A minibinder against a HigA family antidote protein

The surface covered by the binder combined an extended N-terminal segment with a helical face, where hydrophobic side chains lay among glutamates and beside an arginine. It belonged to a bacterial addiction module antidote protein of the HigA family.

Target sequence: MNMHNPPHPGEFITEIYLEPNGISGRELAEKLGVAPSTLSRVLKGTSRVSPEMALRLSVALGRSPESWLAMQDAYDLWVARQHVDLLQVRKLAFA

Starting sequence of the 92-residue binder: SKYPYKNIEIQGEPGGPPLNFAFTVNAKDAKKVLDDIEESVEDEPEPNKELIKKAKEEILKIVEENPDIESLLVGILVEGGKLTINKKAKKR

Computed backbone of the complex, before any changes:
């Protein structure tokens, strides 16, 4: 299914977990056990959520690691759909 | 945290794979997007379909009861018979 306007995980984390609870990015980086710069790139949407980060997020914030990775994939797919021309792509015939 | 965020959590029956949806939607488009999500799970086991139906009802209730909401960031997670709804409103 094509997800409607999916957020990058960084936006989801900021809007759902950080802002409502008054938690800074630095505080979250400390809980995750990662450098603040590593987390900052994810929060700004310039880096993907890696499997390692998904595991750390699952422990710190909840949701399964798979749900974090799926959110990233949905965002990436939505971005790709904005510029990929699939009319040129044809099915491969298998004999 | 001193200000815990408010999720909506609903316990249902387990049955089916995890379902995960996250999206931002204008209030006026919420029903269409949620209808599309419900359609996307029509082949899921009944427990999962019931939880998605409940998620749709809860989100639409929020939009109807809060006419100043312009748009809504929504997370829907169904896992092990538990529905979790995350939401953040942007108001006019």
């Amino acid at each position: 299914m094509n997800m409607h306007n999916p957020p990058h995980p960084g936006e989801f984390i900021t809007e759902i977990y950080l802002e409502p609870n008054g938690i800074s990015g630095r505080e979250l980086a400390e809980k995750l056990g990662v450098a603040p710069s590593t987390l900052s790139r994810v929060l700004k949407g310039t880096s993907r959520v890696s499997p390692e980060m998904a595991l750390r997020l699952s422990v710190a914030l909840g949701r399964s690691p798979e749900s974090w990775l799926a959110m990233q994939d949905a965002y990436d797919l939505w971005v790709a759909r904005q510029h990929v021309d699939l009319l040129q792509v044809r099915k491969l015939a298998f004999a | 945290s001193k200000y815990p965020y408010k999720n909506i959590e609903i316990q249902g029956e387990p049955g089916g794979p995890p379902l995960n949806f996250a999206f931002t939607v204008n209030a006026k488009d919420a029903k269409k997007v949620l209808d599309d999500i419900e359609e996307s799970v029509e082949d899921e086991p009944e427990p999962n379909k019931e939880l998605i139906k409940k998620a749709k009802e809860e989100i639409l209730k929020i939009v109807e009861e809060n006419p100043d909401i312009e748009s809504l960031l929504v997370g829907i997670l169904v896992e092990g018979g538990k529905l979790t709804i995350n939401k953040k409103a942007k108001k006019r």

All structures and binding outcomes described here were predicted, not measured. At the outset, the binder's second strand ran along the target's N-terminal segment, flanked by its first helix, while its third and fourth strands met the helical face. Each variant of the binder was compared with the parent sequence, the best design up to that point.

Isoleucine in place of Lys87 likely won on binding against the starting sequence and was carried forward. Both side chains, on the fourth strand, only grazed target Ile16. Binder Tyr5 gained contact with that residue, so the benefit may have been indirect.

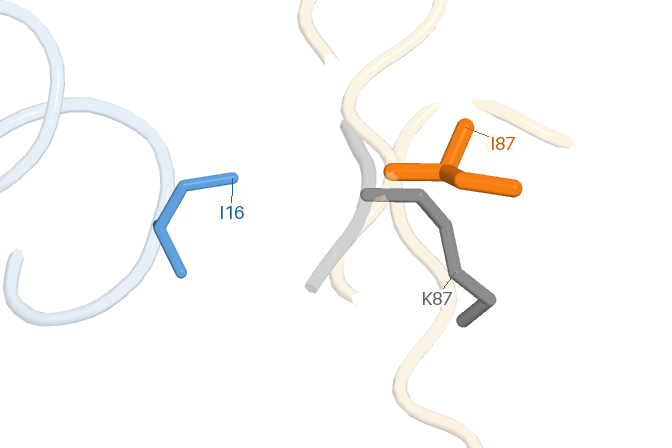
Isoleucine (orange) in place of Lys87 (gray), beside target Ile16 (blue). Each close-up shows one of several predicted models, with close polar atoms joined by dashes; the text counts only contacts that most of the models share.

Serine in place of Phe21, tryptophan in place of Phe23 and glutamate in place of Ser40 probably made binding far looser. Both second-strand phenylalanines had rested against target Met3; the serine lost contact, and the tryptophan lay against target His4 instead. The binder's first helix also released target Met1, suggesting a cost to uncovering the methionines.

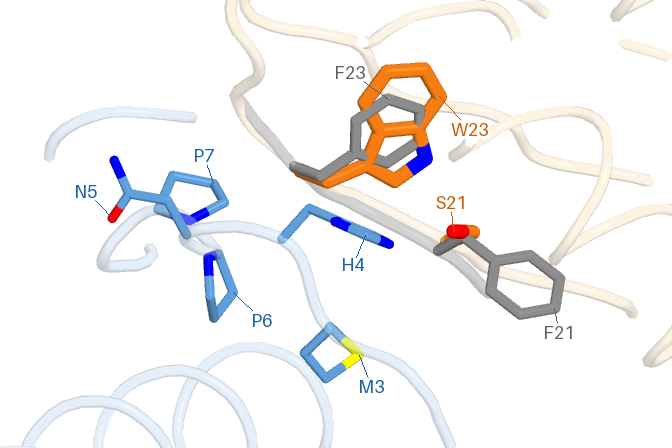
Tryptophan in place of Phe23 and serine in place of Phe21, near target Met3 and His4.

Tyrosine in place of Phe23 with glycine in place of Asp36 produced weaker predicted binding. The ring still met target Met3 and position 36 still skimmed target Met1, so the contacts explained little. Glycine may have destabilized the first helix, or the added hydroxyl may have fitted poorly.

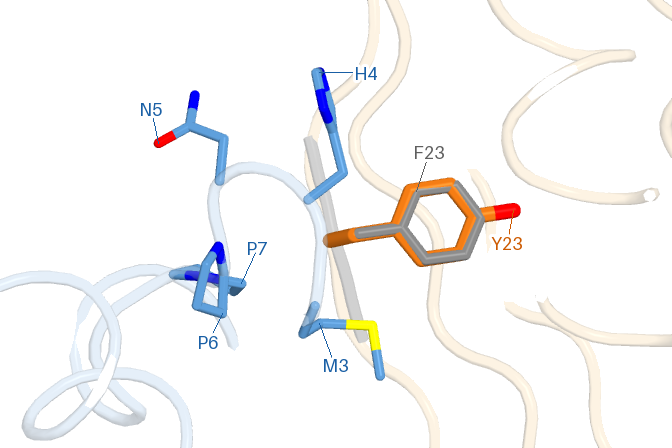
Tyrosine in place of Phe23, along target Met3 to Pro7.

Histidine in place of Phe23, aspartate in place of Asn86 and phenylalanine in place of Lys88 pointed to far poorer predicted binding, with no reliable model of the complex. Phenylalanine could not have kept the lysine's salt bridges to target Glu15 and Glu19, although any of the mutations might have been responsible.

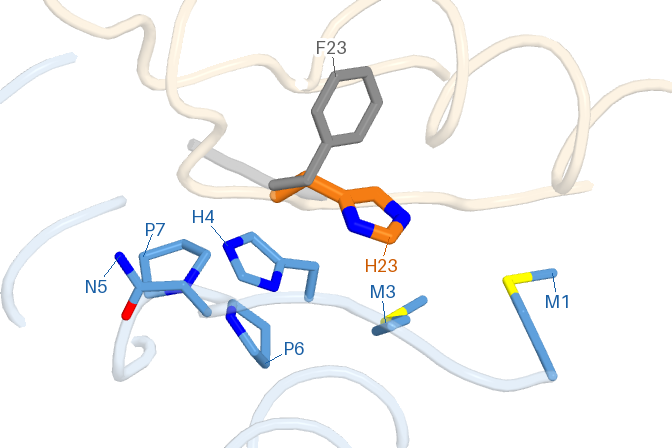
Histidine in place of Phe23, with target Met3 and His4.

With leucine in place of Tyr5, the parent sequence was expected to remain the better binder. This first-strand position still touched target Ile16 and Pro20, but binder Thr24 lost a hydrogen bond to target Asn5, and binder Val25 left target His4. The broader ring perhaps seated the sheet better.

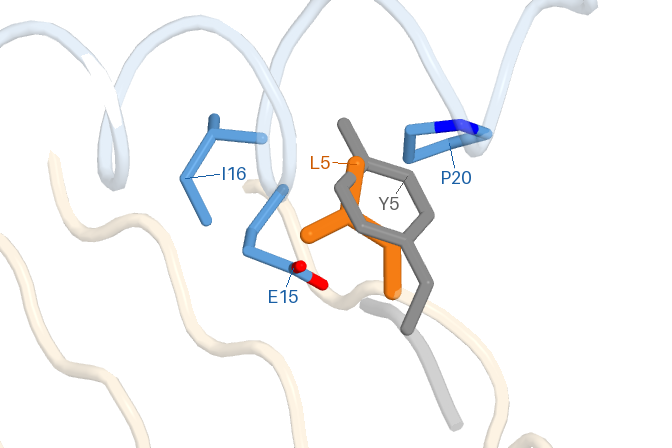
Leucine in place of Tyr5, beside target Ile16 and Pro20.

Tyrosine in place of Val25, glutamine in place of Val33 and tryptophan in place of Asp36 likely lost heavily on binding. The tryptophan reached target Met1 and Asn2, but the packing of both valines against target His4 was gone, apparently a poor exchange.

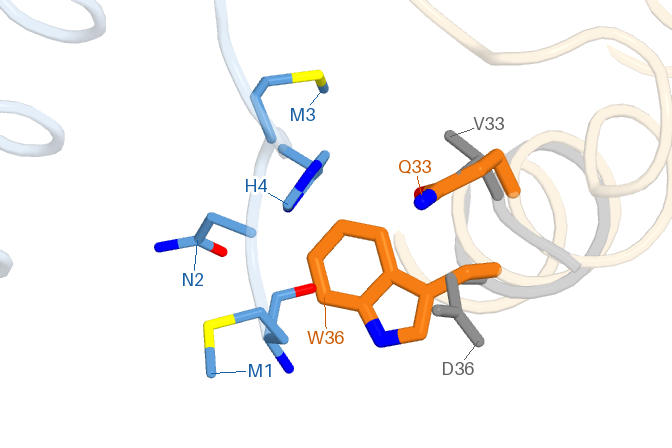
Tryptophan in place of Asp36 and glutamine in place of Val33, near target Met1 to His4.

Methionine in place of Tyr5, phenylalanine in place of Asn20 and tyrosine in place of Glu79 probably loosened binding greatly. Methionine kept the old contacts, and the new tyrosine met target Ser64. Phenylalanine lay across target Glu66, Ser67 and Ala70, forfeiting the asparagine's hydrogen bonds to target Arg63 and Ser67. The rigid rings may have suited this edge poorly, but no mutation was isolated.

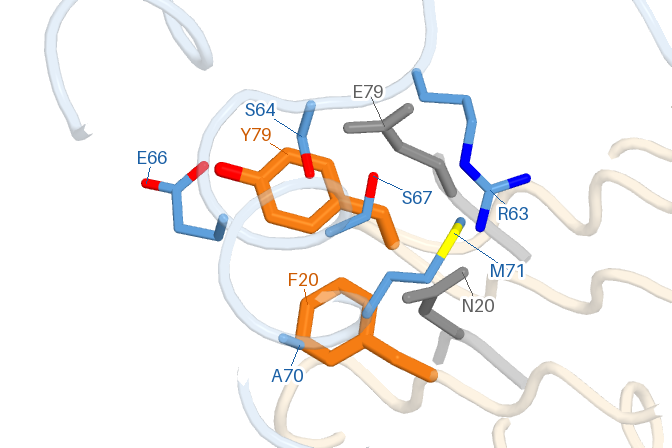
Phenylalanine in place of Asn20 and tyrosine in place of Glu79, near target Ser64 and Ser67.

Proline in place of Leu77 produced much weaker predicted binding and no dependable placement of the binder. Leucine had leaned on target Arg63 from the third strand, which proline, lacking a backbone amide hydrogen, probably distorted.

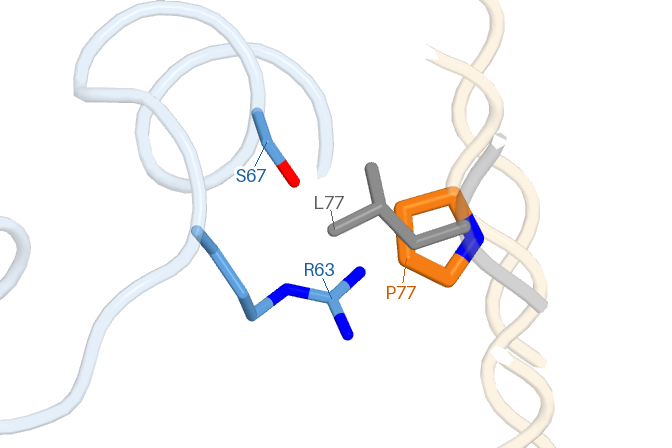
Proline in place of Leu77, with target Arg63 and Ser67.

For methionine in place of Pro18, methionine in place of Asn20 and glutamine in place of Asn86, modelling suggested better binding, and all three entered the parent sequence. Loop position 18, previously without steady contact, now lay against target Glu66 and Ser67. Binder Met20 traded hydrogen bonds for nonpolar contact with target Ala70 and Met71. Binder Gln86, one methylene longer than asparagine, kept the hydrogen bond to target Arg63 and added one to target Tyr17. Flexible reach plausibly helped, though the credit could not be divided.

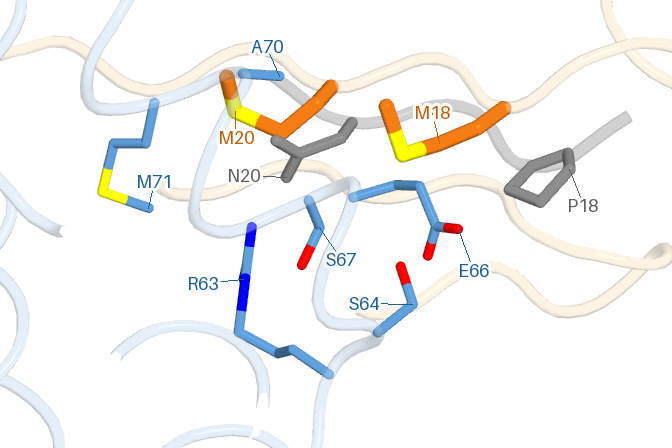
Methionines in place of Asn20 and Pro18, near target Glu66, Ser67, Ala70 and Met71.

With tryptophan in place of Val33, the variant was expected to match the parent sequence, which was retained. The ring met target His4 from the first helix, as valine had, while binder Val25 lost that contact, perhaps cancelling any gain.

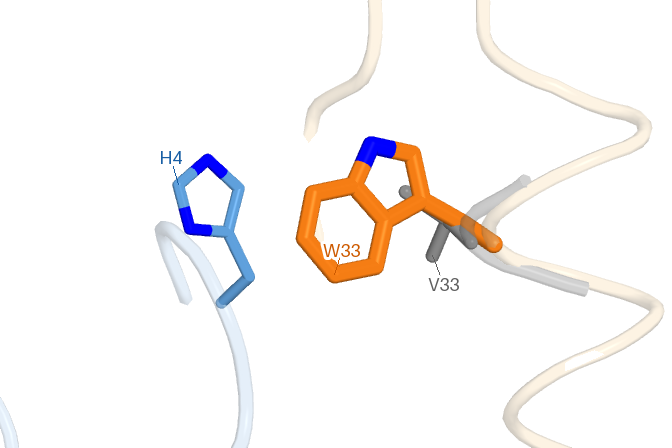
Tryptophan in place of Val33, beside target His4.

Tyrosine in place of Phe23, histidine in place of Val33 and methionine in place of Lys88 likely lost by a wide margin, leaving the binding geometry uncertain. Methionine resembles lysine in shape but offers no charge to target Glu15 and Glu19. The two mutations near target His4 may also have contributed.

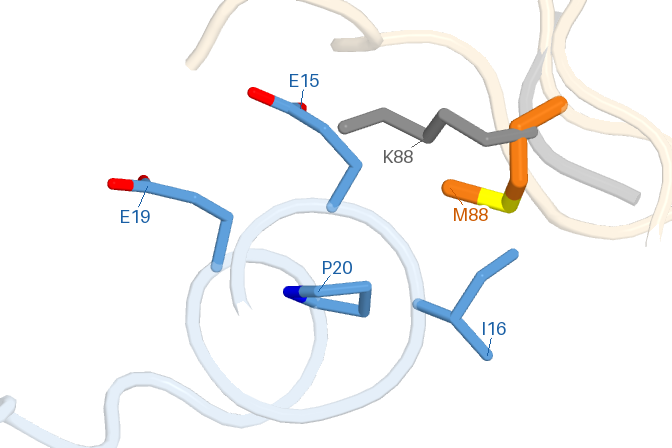
Methionine in place of Lys88, with target Glu15 and Glu19.

Tyrosine in place of Ile37, alanine in place of Leu73 and arginine in place of Glu79 probably left binding far looser, and no convincing complex emerged. Leucine had covered target Pro7, Phe12, Glu15 and Ile16, a patch presumably too broad for alanine. The isoleucine's contact with target Met1 and the glutamate's hydrogen bond to target Ser64 were also at stake.

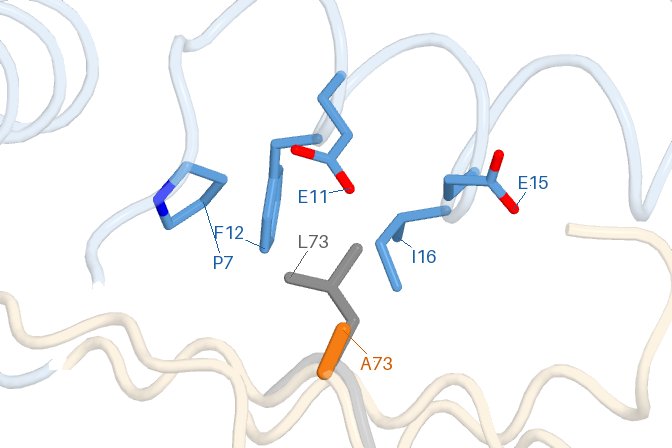
Alanine in place of Leu73, overlaid on the parent's pose near target Pro7, Phe12 and Ile16.

Methionine in place of Ala22 produced far weaker computed binding. Alanine had sat against target Pro7 and Met71; methionine left the proline and reached target Met3 and Phe12. The middle of the second strand apparently had little room for a long side chain.

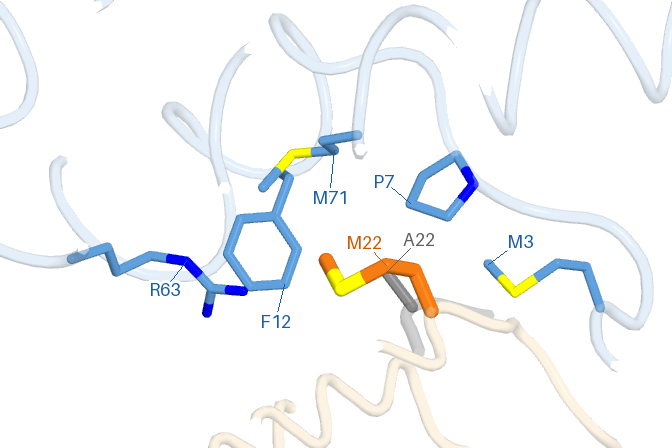
Methionine in place of Ala22, among target Met3, Pro7, Phe12 and Met71.

For arginine in place of Thr24 and lysine in place of Glu42, prediction suggested better binding, and both were carried forward. Arginine preserved the backbone pairing with target Asn5, added backbone hydrogen bonds to target His4 and Asn5, and formed salt bridges with target Glu11 and Glu15. This charge complementarity seemed the likelier cause, since loop position 42 made no lasting contact before or after, but neither mutation was tried alone.

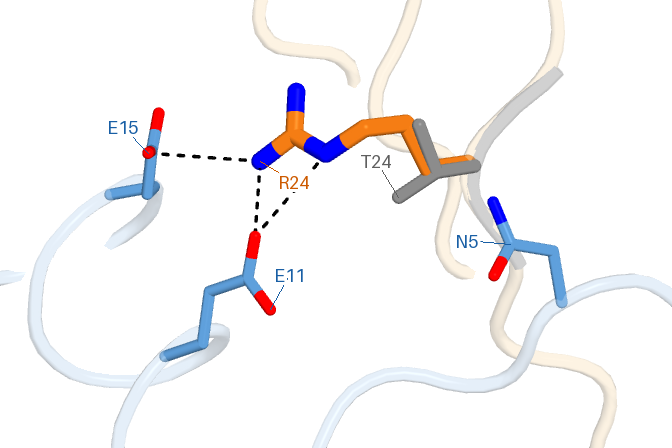
Arginine in place of Thr24, with target Asn5, Glu11 and Glu15.

With asparagine in place of Phe23, lysine in place of Arg24 and asparagine in place of Val25, the parent sequence was expected to be much the better binder. Lysine bridged to target Glu11 but not Glu15. Binder positions 23, 25 and 33 all stopped packing against target His4, and a hydrogen bond from binder Asn23 to the histidine's backbone seemingly could not compensate.

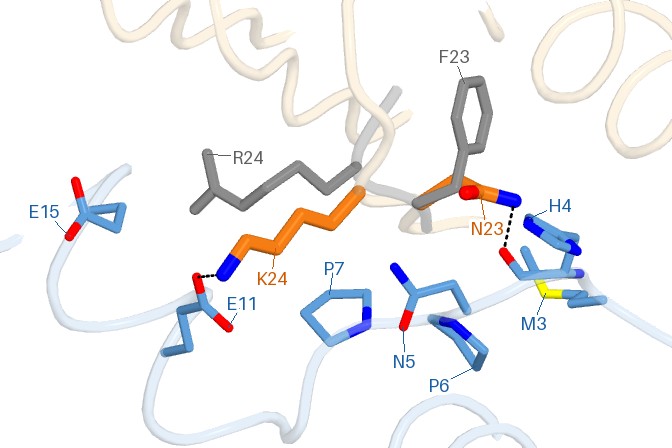
Lysine in place of Arg24 and asparagine in place of Phe23, near target His4, Glu11 and Glu15.

Arginine in place of Met20, isoleucine in place of Ala22 and arginine in place of Lys88 likely lost badly on binding, and the binder could not be reliably positioned. Plausible causes were a charge facing nonpolar target Ala70 and Met71, and renewed crowding at binder position 22.

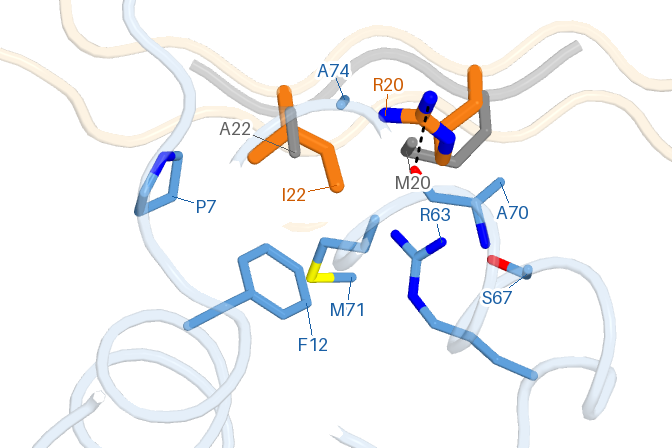
Isoleucine in place of Ala22 and arginine in place of Met20, with target Pro7, Ala70 and Met71.

Glutamate in place of Asp36 with leucine in place of Lys91 was probably indistinguishable from the parent sequence and was not kept. The longer acid merely brushed target Met1, and position 91 stayed outside the interface.

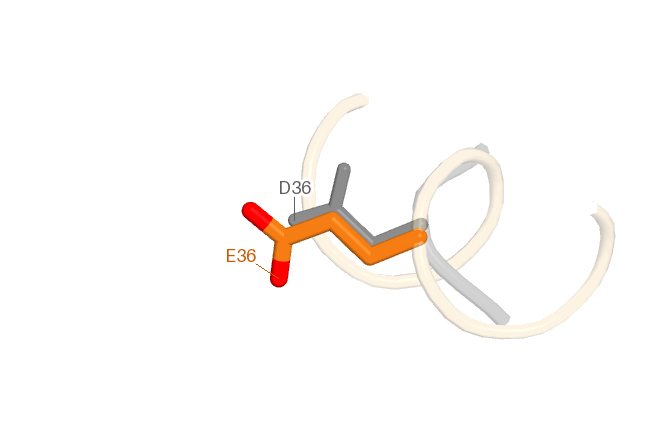
Glutamate in place of Asp36, with no target residue near enough to show.

Asparagine in place of Glu9, glutamate in place of Asp36 and glutamine in place of Asn48 left predicted binding essentially unaltered, and the parent sequence stood. None of these positions, on the first strand and two helices, engaged the target firmly before or after.

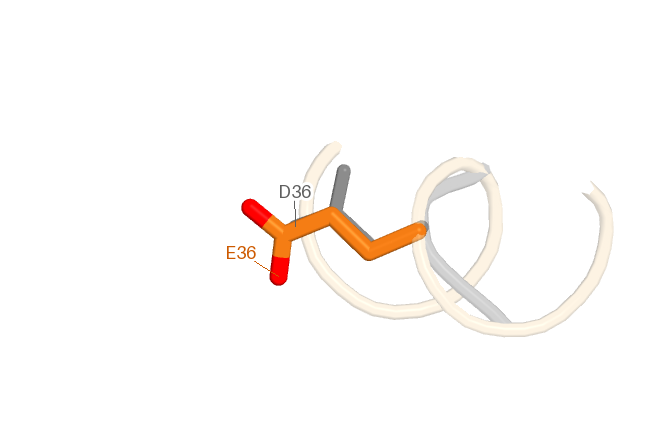
Glutamate in place of Asp36, with no target residue in range.

For valine in place of Ala30 and glutamate in place of Asp36, modelling suggested unchanged binding, and neither was adopted. Both first-helix positions remained peripheral, and renewed contact between binder Ala22 and target Phe12 brought no evident benefit.

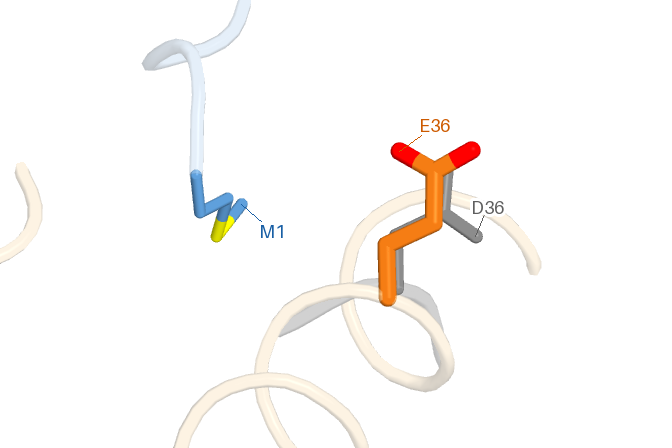
Glutamate in place of Asp36, near target Met1.

The best design, predicted to bind far better than the starting one and with a confidently modelled interface, carried Met18, Met20, Arg24, Lys42, Gln86 and Ile87.

Final sequence: SKYPYKNIEIQGEPGGPMLMFAFRVNAKDAKKVLDDIEESVKDEPEPNKELIKKAKEEILKIVEENPDIESLLVGILVEGGKLTIQIKAKKR

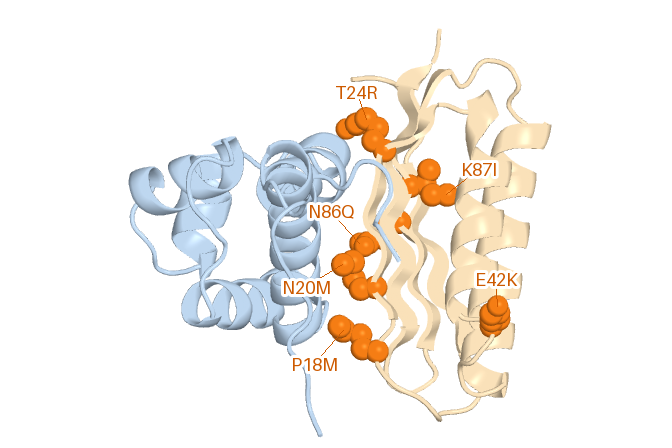
The final complex, with the target pale blue, the binder pale orange and the mutated side chains as orange spheres.

The predictions favored a binder whose second strand paired with the backbone of target Asn5, with nonpolar side chains at binder positions 21, 23, 25, 33 and 37 covering target Met1, Met3 and His4. At the center they favored a small binder Ala22, with Leu73 and Tyr5 over the hydrophobic patch. Positive charge from binder Arg24 and Lys88 suited target Glu11, Glu15 and Glu19. The favored set also included flexible methionines at binder positions 18 and 20 along the target helix bearing Ser67 and Met71, binder Gln86 bonding to target Tyr17 and Arg63, and isoleucine at binder position 87. The predictions disfavored bulk at binder position 22, proline at 77 and leucine at 5, and, on the less certain evidence of combined mutations, polar replacements around the target's N-terminal segment and loss of charge at binder position 88.